Biochemist: The target is an iron dependent repressor DNA binding domain protein from Bacillota: MQESGEMYLETILVLKNNNEFVRSIDVAKHLGFSKPSVSRGVGILKAEGYIVIDDNGQINLTDKGNQKAKYIYEKHRILTEFLIKITNVSKEIAEADACKIEHVISDEVFAGIKNYLNEA

The starting binder is a nanobody: QLQLVESGGGLVQPGGSLRLSCEASGSFTFGVDYAWYRQAPGKQRELVAWITFIGRTKYADSVKGRFTISRDNAKNTVYLQMNSLRPEDTAIYYCAAHFDFYYISTLHWGKGTPVTVSS

Here is the predicted structure of the unmutated complex.
């Protein structure tokens, strides 16, 4: 899954947690992306089995999608906490950089960071 | 949706102890911070204790040294051990889960469990 697809999937999880109805336009508004770009990305997520879309345009996560989205969100939270701890930067700066890192970091490095934080 | 169910409240004498539990369930129970809040009649709801996803804690000054928050991620349960209870600890205690993502920061609330400290 490409970095943009992970961002869409994570955003769908977040929006579903706060709202019962989530459509592609809601994802576009949250991310500040064009509706056509988001519609294409959502279509790819559907084709790859991460989401389903009902007749009203309501997006729902599949079990595969939910597991993936939760893992991406976990990386977001753990990397944000890690960056704050080691650099003492603001949460805003740490979260922005964590968002960039979370899609490209190896599973092995992430597991190491998570273990470091649990032992500290 | 995320559901939070508190238990363990009750009537206790000053100096006594209680342990509150909060079980989280639903489709999104991991990667969140948990907190205990309390609200006495006629007062604003106030933070009592906070625990991050990684287990870092923060306490209100009024409860430091007496209360301990902890979490069991395998059971999706957060606890509040309350020792040396005082009458001013009397309140409804609410479990909360903090979901934080970019510009979205929300608290999901339990229904509350009452705690009364009186002789």
């Amino acid at each position: 899954m490409q970095e943009s697809g992970e961002m869409y999937l994570e955003t769908i999880l977040v929006l579903k947690n706060n709202n019962e109805f989530v459509r592609s336009i809601d994802v576009a508004k949250h991310l500040g992306f064009s509706k056509p770009s988001v519609s294409r990305g959502v279509g790819i997520l559907k084709a790859e089995g991460y989401i389903v879309i009902d007749d009203n345009g309501q997006i729902n996560l599949t079990d595969k999608g939910n597991q993936k989205a939760k893992y991406i969100y976990e990386k977001h939270r753990i990397l944000t906490e890690f960056l704050i701890k080691i650099t003492n930067v603001s949460k805003e700066i740490a979260e922005a950089d964590a968002c960039k890192i979370e899609h490209v970091i190896s599973d092995e490095v992430f597991a190491g960071i998570k273990n470091y934080l649990n032992e500290a | 949706q995320l559901q939070l169910v508190e238990s363990g409240g009750g009537l206790v004498q000053p100096g006594g102890s209680l342990r509150l539990s909060c079980e989280a369930s639903g489709s999104f129970t991991f990667g969140v911070d948990y907190a205990w809040y309390r609200q006495a009649p006629g007062k604003q709801r106030e933070l009592v204790a906070w625990i991050t996803f990684i287990g870092r804690t923060k306490y209100a000054d009024s409860v430091k040294g007496r209360f301990t928050i902890s979490r069991d991620n395998a059971k999706n349960t957060v606890y509040l051990q309350m020792n040396s209870l005082r009458p001013e600890d009397t309140a409804i205690y609410y479990c909360a889960a903090h979901f934080d993502f970019y510009y979205i920061s929300t608290l999901h609330w339990g229904k509350g469990t009452p705690v009364t400290v009186s002789s």

Where do they meet?

Structural biologist: On target helices, where L13, V14, Y73 and I78 lie among polar residues such as E10, N17, H30, H76, R77 and E95. All three binder CDR loops take part, and numbering runs sequentially along each chain, not by an antibody scheme. Structures and binding outcomes alike are computational estimates, not measurements.

Biochemist: Is the first step, F99→L/F101→Y in CDR3, tolerated without loss of affinity?

Structural biologist: Yes, predicted affinity even improves, making this the current lead. Binder Y101 keeps the ring's packing and adds a hydrogen bond to target E10, while the smaller L99 gives up target V14. The hydroxyl may explain the gain, but neither substitution is isolated.

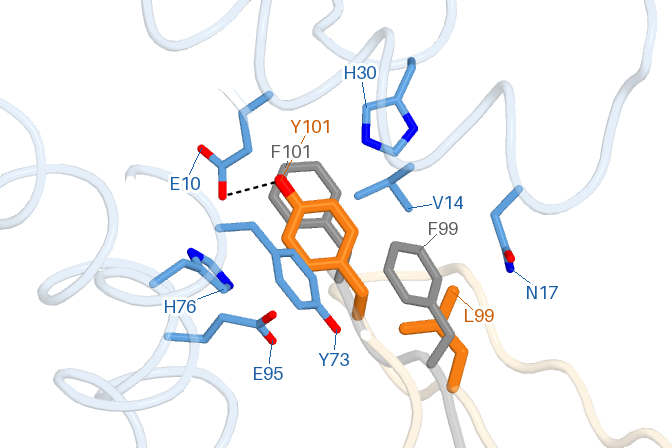
F99→L/F101→Y near target E10, V14, N17 and Y73, with old side chains gray, new ones orange and target residues blue. In every panel, a dashed line is a polar contact in that particular model; the discussion ignores those that don't recur across predictions.

Biochemist: Is F28→I in CDR1 enhancing, neutral or detrimental?

Structural biologist: Detrimental to predicted binding, so the lead stands. Isoleucine retains target L13, N17 and Y73 and adds V14, while CDR2 contacts rearrange. The local packing doesn't explain the drop.

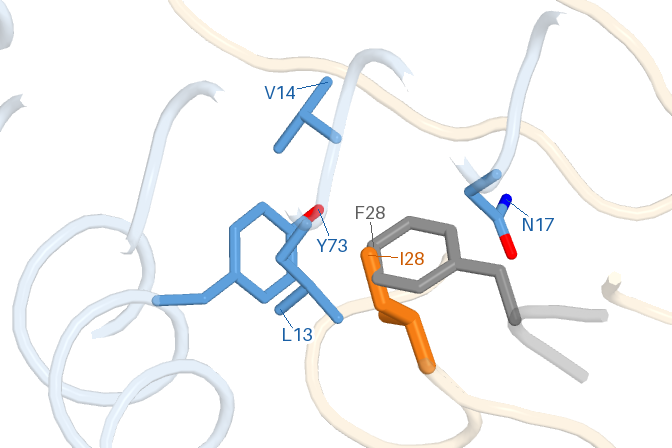
F28→I with target L13, V14, N17 and Y73.

Biochemist: Gain, loss or neutral for F28→V/Y101→N?

Structural biologist: A predicted loss. Binder V28 makes no lasting contact, and N101 hydrogen-bonds to target T11 but abandons V14, Y73 and H76. The pose shifts, perhaps because both side chains cover less surface.

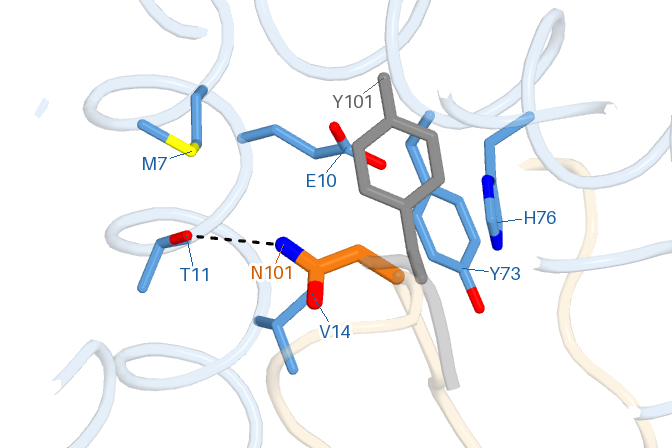
Y101→N near target E10, T11 and Y73, with the old binder superposed on the new pose.

Biochemist: Does affinity survive G31→L/Y102→L, in CDR1 and CDR3?

Structural biologist: Yes, it is predicted to rise, and this becomes the current lead. Glycine offered only backbone hydrogen bonds; leucine keeps the one to target R77 and packs against Y73 and E74. Binder L102 retains target H76 and E95 but releases C99. The added packing at 31 plausibly helps, though either substitution could contribute.

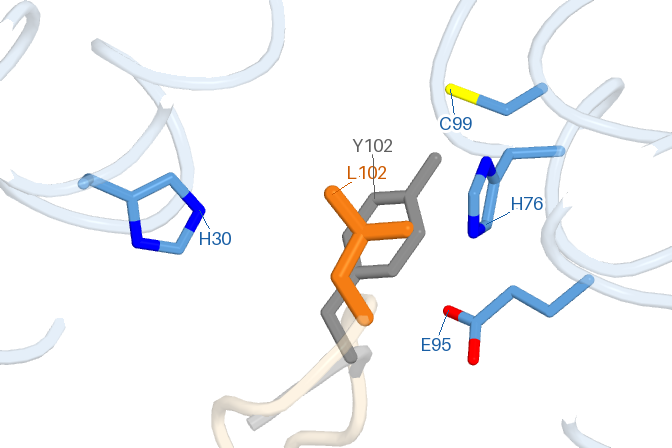
Y102→L with target H30, H76, E95 and C99.

Biochemist: How would you classify D100→S in CDR3?

Structural biologist: About neutral in the prediction, so aspartate stays. A hydrogen bond replaces the salt bridge to target K91, and the backbone bond to Y73 persists, suggesting that the charge is dispensable.

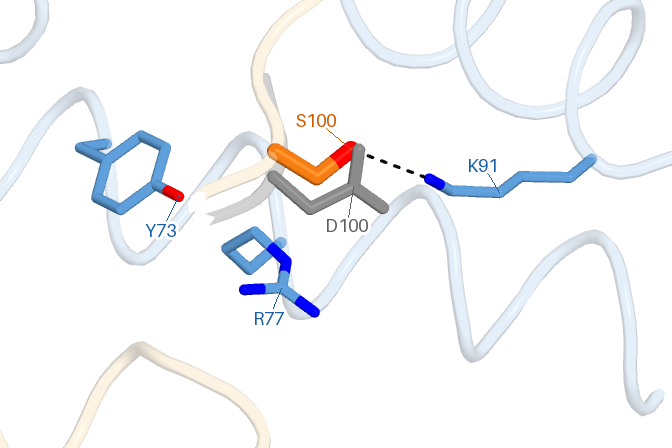
D100→S with target Y73, R77 and K91.

Biochemist: What label goes on R56→E/Y103→L, in CDR2 and CDR3?

Structural biologist: Loss, as modelled. Glutamate removes a positive charge near target K85 but finds no stable partner. Leucine forfeits the tyrosine's hydrogen bonds and packing with target H30, which may outweigh any relief from repulsion.

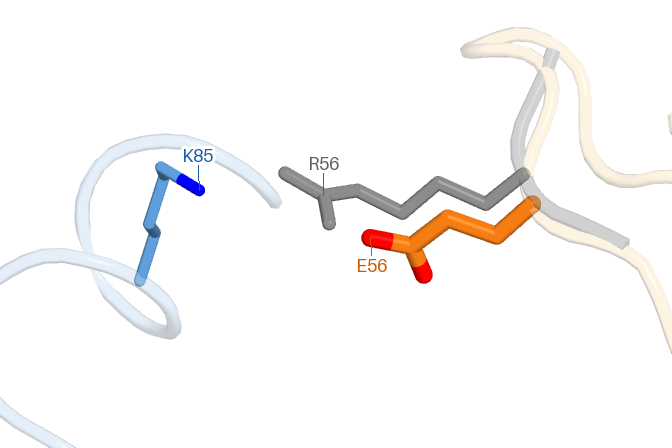
R56→E beside target K85.

Biochemist: Is Y101→R tolerated?

Structural biologist: No, predicted affinity falls sharply. The tyrosine hydrogen-bonds to target E10 and T11 and rests against V14, H30, Y73 and H76. A flexible cation probably cannot replace that ring, but the variant has no reliable pose from which to read contacts.

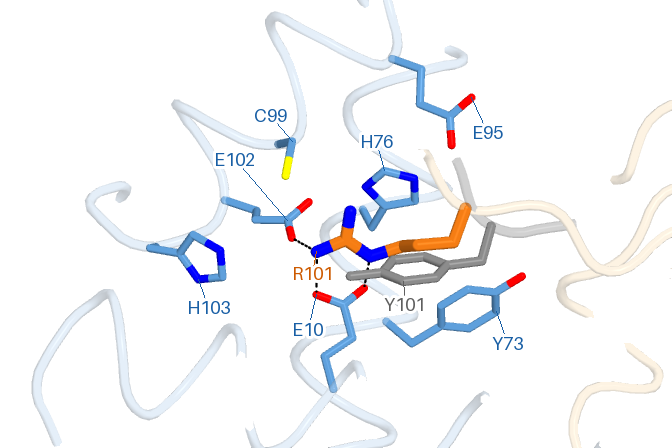
Y101→R with target E10, Y73, H76 and E95.

Biochemist: Enhancing, neutral or detrimental for S27→D/F53→E, in CDR1 and CDR2?

Structural biologist: Strongly detrimental, by the prediction. In the lead, the serine's backbone bonds to target K70, and the phenylalanine covers R77, I78 and E81. A carboxylate beside E81 could be repelled, though this variant's placement is too uncertain to tell.

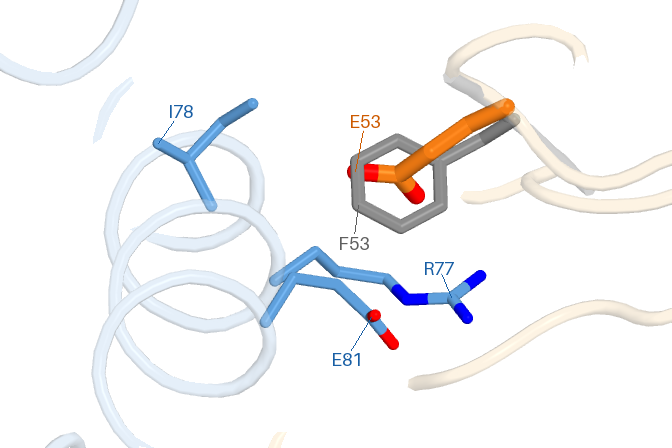
F53→E superposed on the earlier pose, with target R77, I78 and E81.

Biochemist: Is I54→K/L102→M, in CDR2 and CDR3, a gain, a loss or neutral?

Structural biologist: A large predicted loss. Binder I54 only grazes target I78 and E81, whereas L102 sits against H76 and E95. With no trustworthy pose for the variant, the cause stays open.

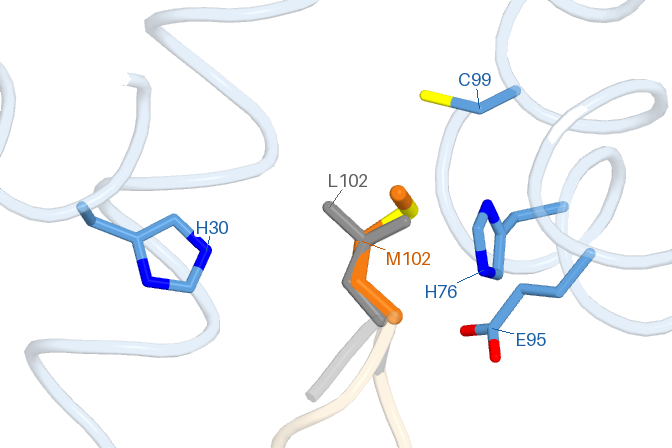
L102→M with target H30, H76, E95 and C99.

Biochemist: Can CDR1 take L31→G/V32→L without losing affinity?

Structural biologist: No, computed affinity drops. Glycine keeps the backbone bond to target R77 but loses the packing on Y73 and E74, although binder F30 now contacts both. Position 32 merely brushes the target either way. That fits a useful role for binder L31.

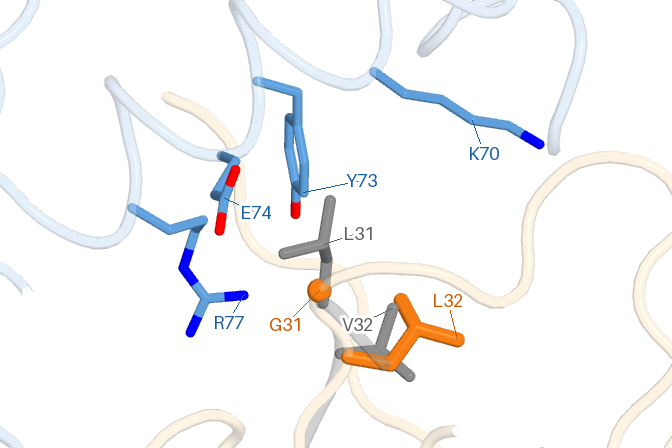
L31→G/V32→L with target K70, Y73, E74 and R77.

Biochemist: Which class does L99→H/Y103→N in CDR3 fall into?

Structural biologist: Detrimental, as modelled. Histidine trades packing on target V14 and N17 for a hydrogen bond to N17, and asparagine hardly reaches target H30. Both variants lacking binder Y103 fare worse, though each carries another substitution.

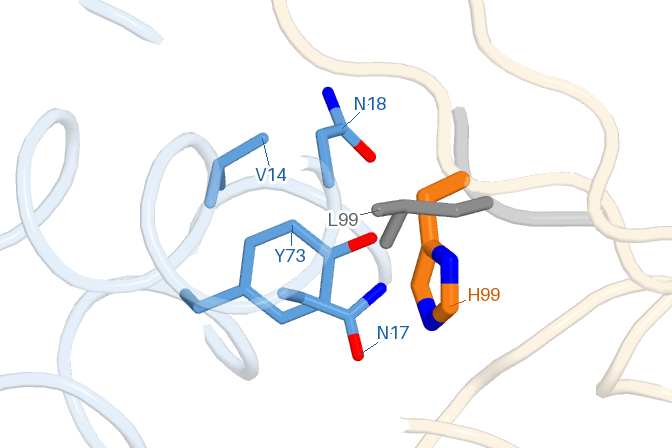
L99→H with target V14, N17, N18 and Y73.

Biochemist: How would you label H98→Q in CDR3?

Structural biologist: A predicted loss. Histidine only skims target R77, and glutamine has no persistent contact. Binder L2 and F28 lose contacts with target N17 and K70 respectively, so the effect may be indirect, through loop shape.

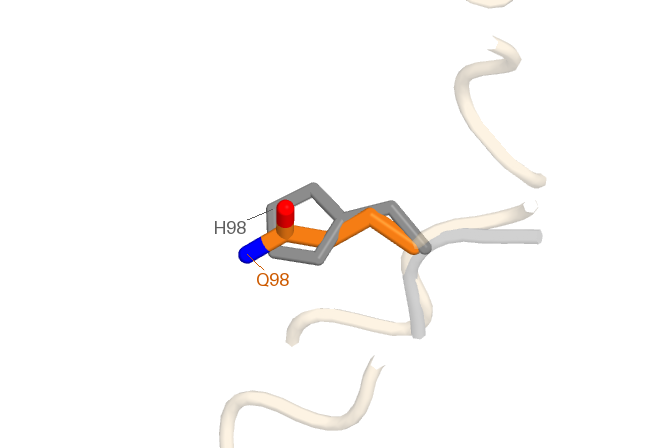
H98→Q, with no target residue near enough to draw.

Biochemist: Is F53→I tolerated?

Structural biologist: Yes, with expected affinity about unchanged, and the lead keeps phenylalanine. Isoleucine meets the same target residues, R77, I78 and E81, so an aromatic ring seems unnecessary here.

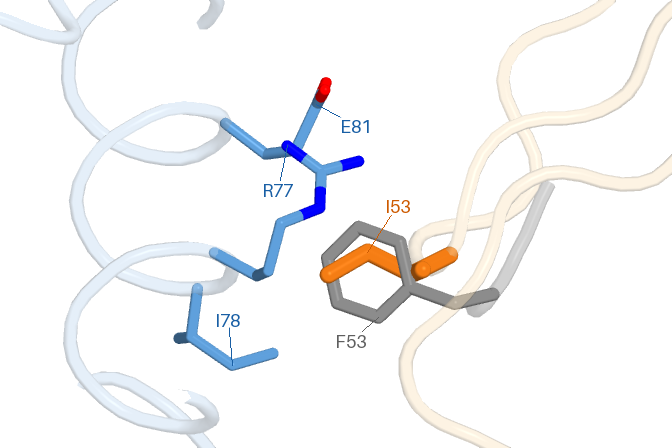
F53→I with target R77, I78 and E81.

Biochemist: On the current lead, is F28→I enhancing, neutral or detrimental?

Structural biologist: Strongly enhancing in the prediction, and it is carried forward. Isoleucine keeps target L13, N17 and Y73 but leaves K70. Binder S27 gains a hydrogen bond to target N17, L99 reaches target N18, and D100 forms a salt bridge with target R77. The same substitution hurt before G31→L/Y102→L, so its value apparently depends on how the surrounding loops settle.

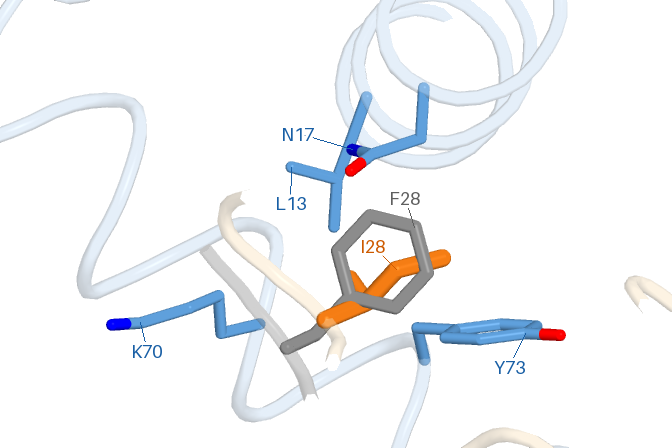
F28→I with target L13, N17, K70 and Y73.

Biochemist: Gain, loss or neutral for L31→W/D33→E in CDR1?

Structural biologist: A large computed loss. Tryptophan keeps leucine's contacts and adds target K70. Glutamate still pairs with target R77 but approaches the like-charged E81, and binder D100 loses its salt bridge to R77. Bulk, repulsion or both could be responsible.

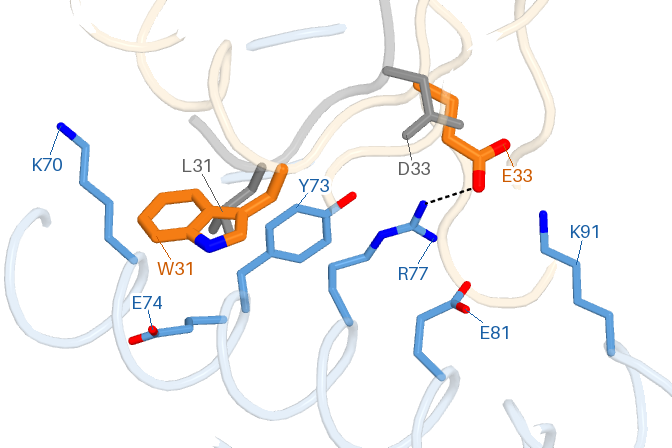
L31→W/D33→E with target K70, Y73, R77 and E81.

Biochemist: Does affinity hold with L102→Q/I104→S in CDR3?

Structural biologist: No, it is predicted to fall steeply. Glutamine preserves the backbone bond to target E95 but loses the packing on H76 and E95, while serine scarcely meets target H30, where isoleucine rested. These surfaces seem to prefer nonpolar partners.

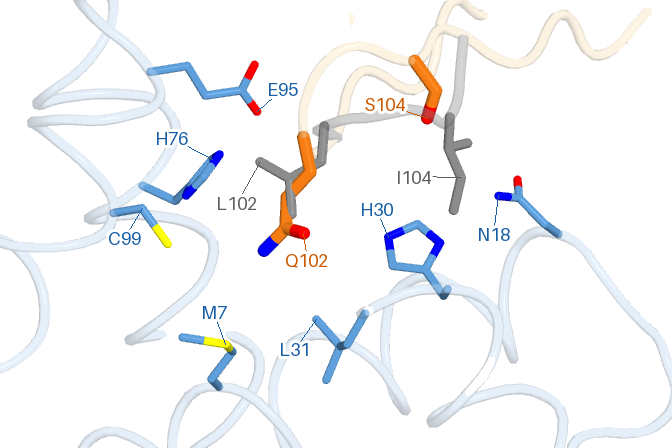
L102→Q/I104→S with target H30, H76 and E95.

Biochemist: How do you classify F53→L/I104→Y?

Structural biologist: Detrimental to modelled affinity. Leucine loses target I78, while tyrosine extends from target H30 to V14, L15 and N18, hydrogen-bonding to the last. Binder Y101 also loses its bond to target T11, so the extra contacts may not repay what is disturbed.

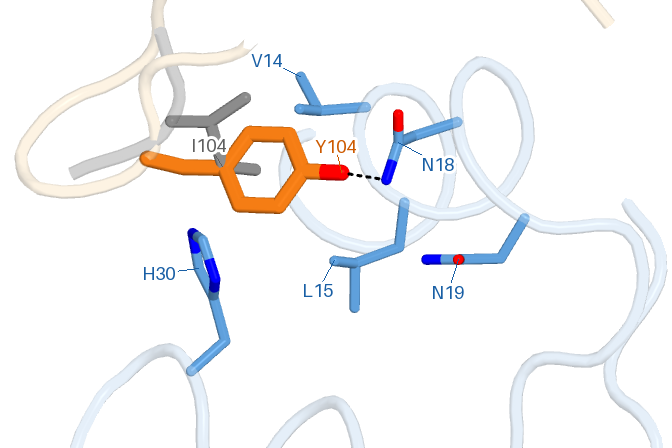
I104→Y with target V14, L15, N18 and H30.

Biochemist: Which design comes out best overall?

Structural biologist: The one carrying F28→I/G31→L/F99→L/F101→Y/Y102→L. It is predicted to bind far better than the start, with a confidently modelled interface.

Its sequence is: QLQLVESGGGLVQPGGSLRLSCEASGSITFLVDYAWYRQAPGKQRELVAWITFIGRTKYADSVKGRFTISRDNAKNTVYLQMNSLRPEDTAIYYCAAHLDYLYISTLHWGKGTPVTVSS

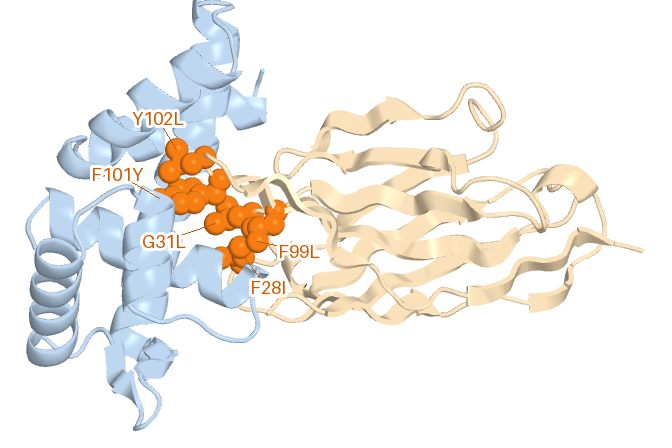
The final complex, with the target pale blue, the binder pale orange and side chains that differ from the start as orange spheres.

Biochemist: What does this target want from a binder?

Structural biologist: The predictions favor a tyrosine at binder position 101, packed among target V14, H30, Y73 and H76 and hydrogen-bonded to E10 and T11. Around it they favor medium-sized aliphatic side chains: leucines at 31, 99 and 102, with isoleucine at 28 once those are present. The binder's F53 or I53 covers target I78, its Y103 and I104 meet target H30, and its D33 and D100 pair with target R77, though serine at 100 was tolerated in an earlier lead. Binder H98 is worth keeping despite its faint contact.

They disfavor arginine at 101 and, on evidence from paired substitutions only, new charges at 27, 53 or 54, polar replacements that shed packing across 101 to 104, and larger side chains at 31 and 33.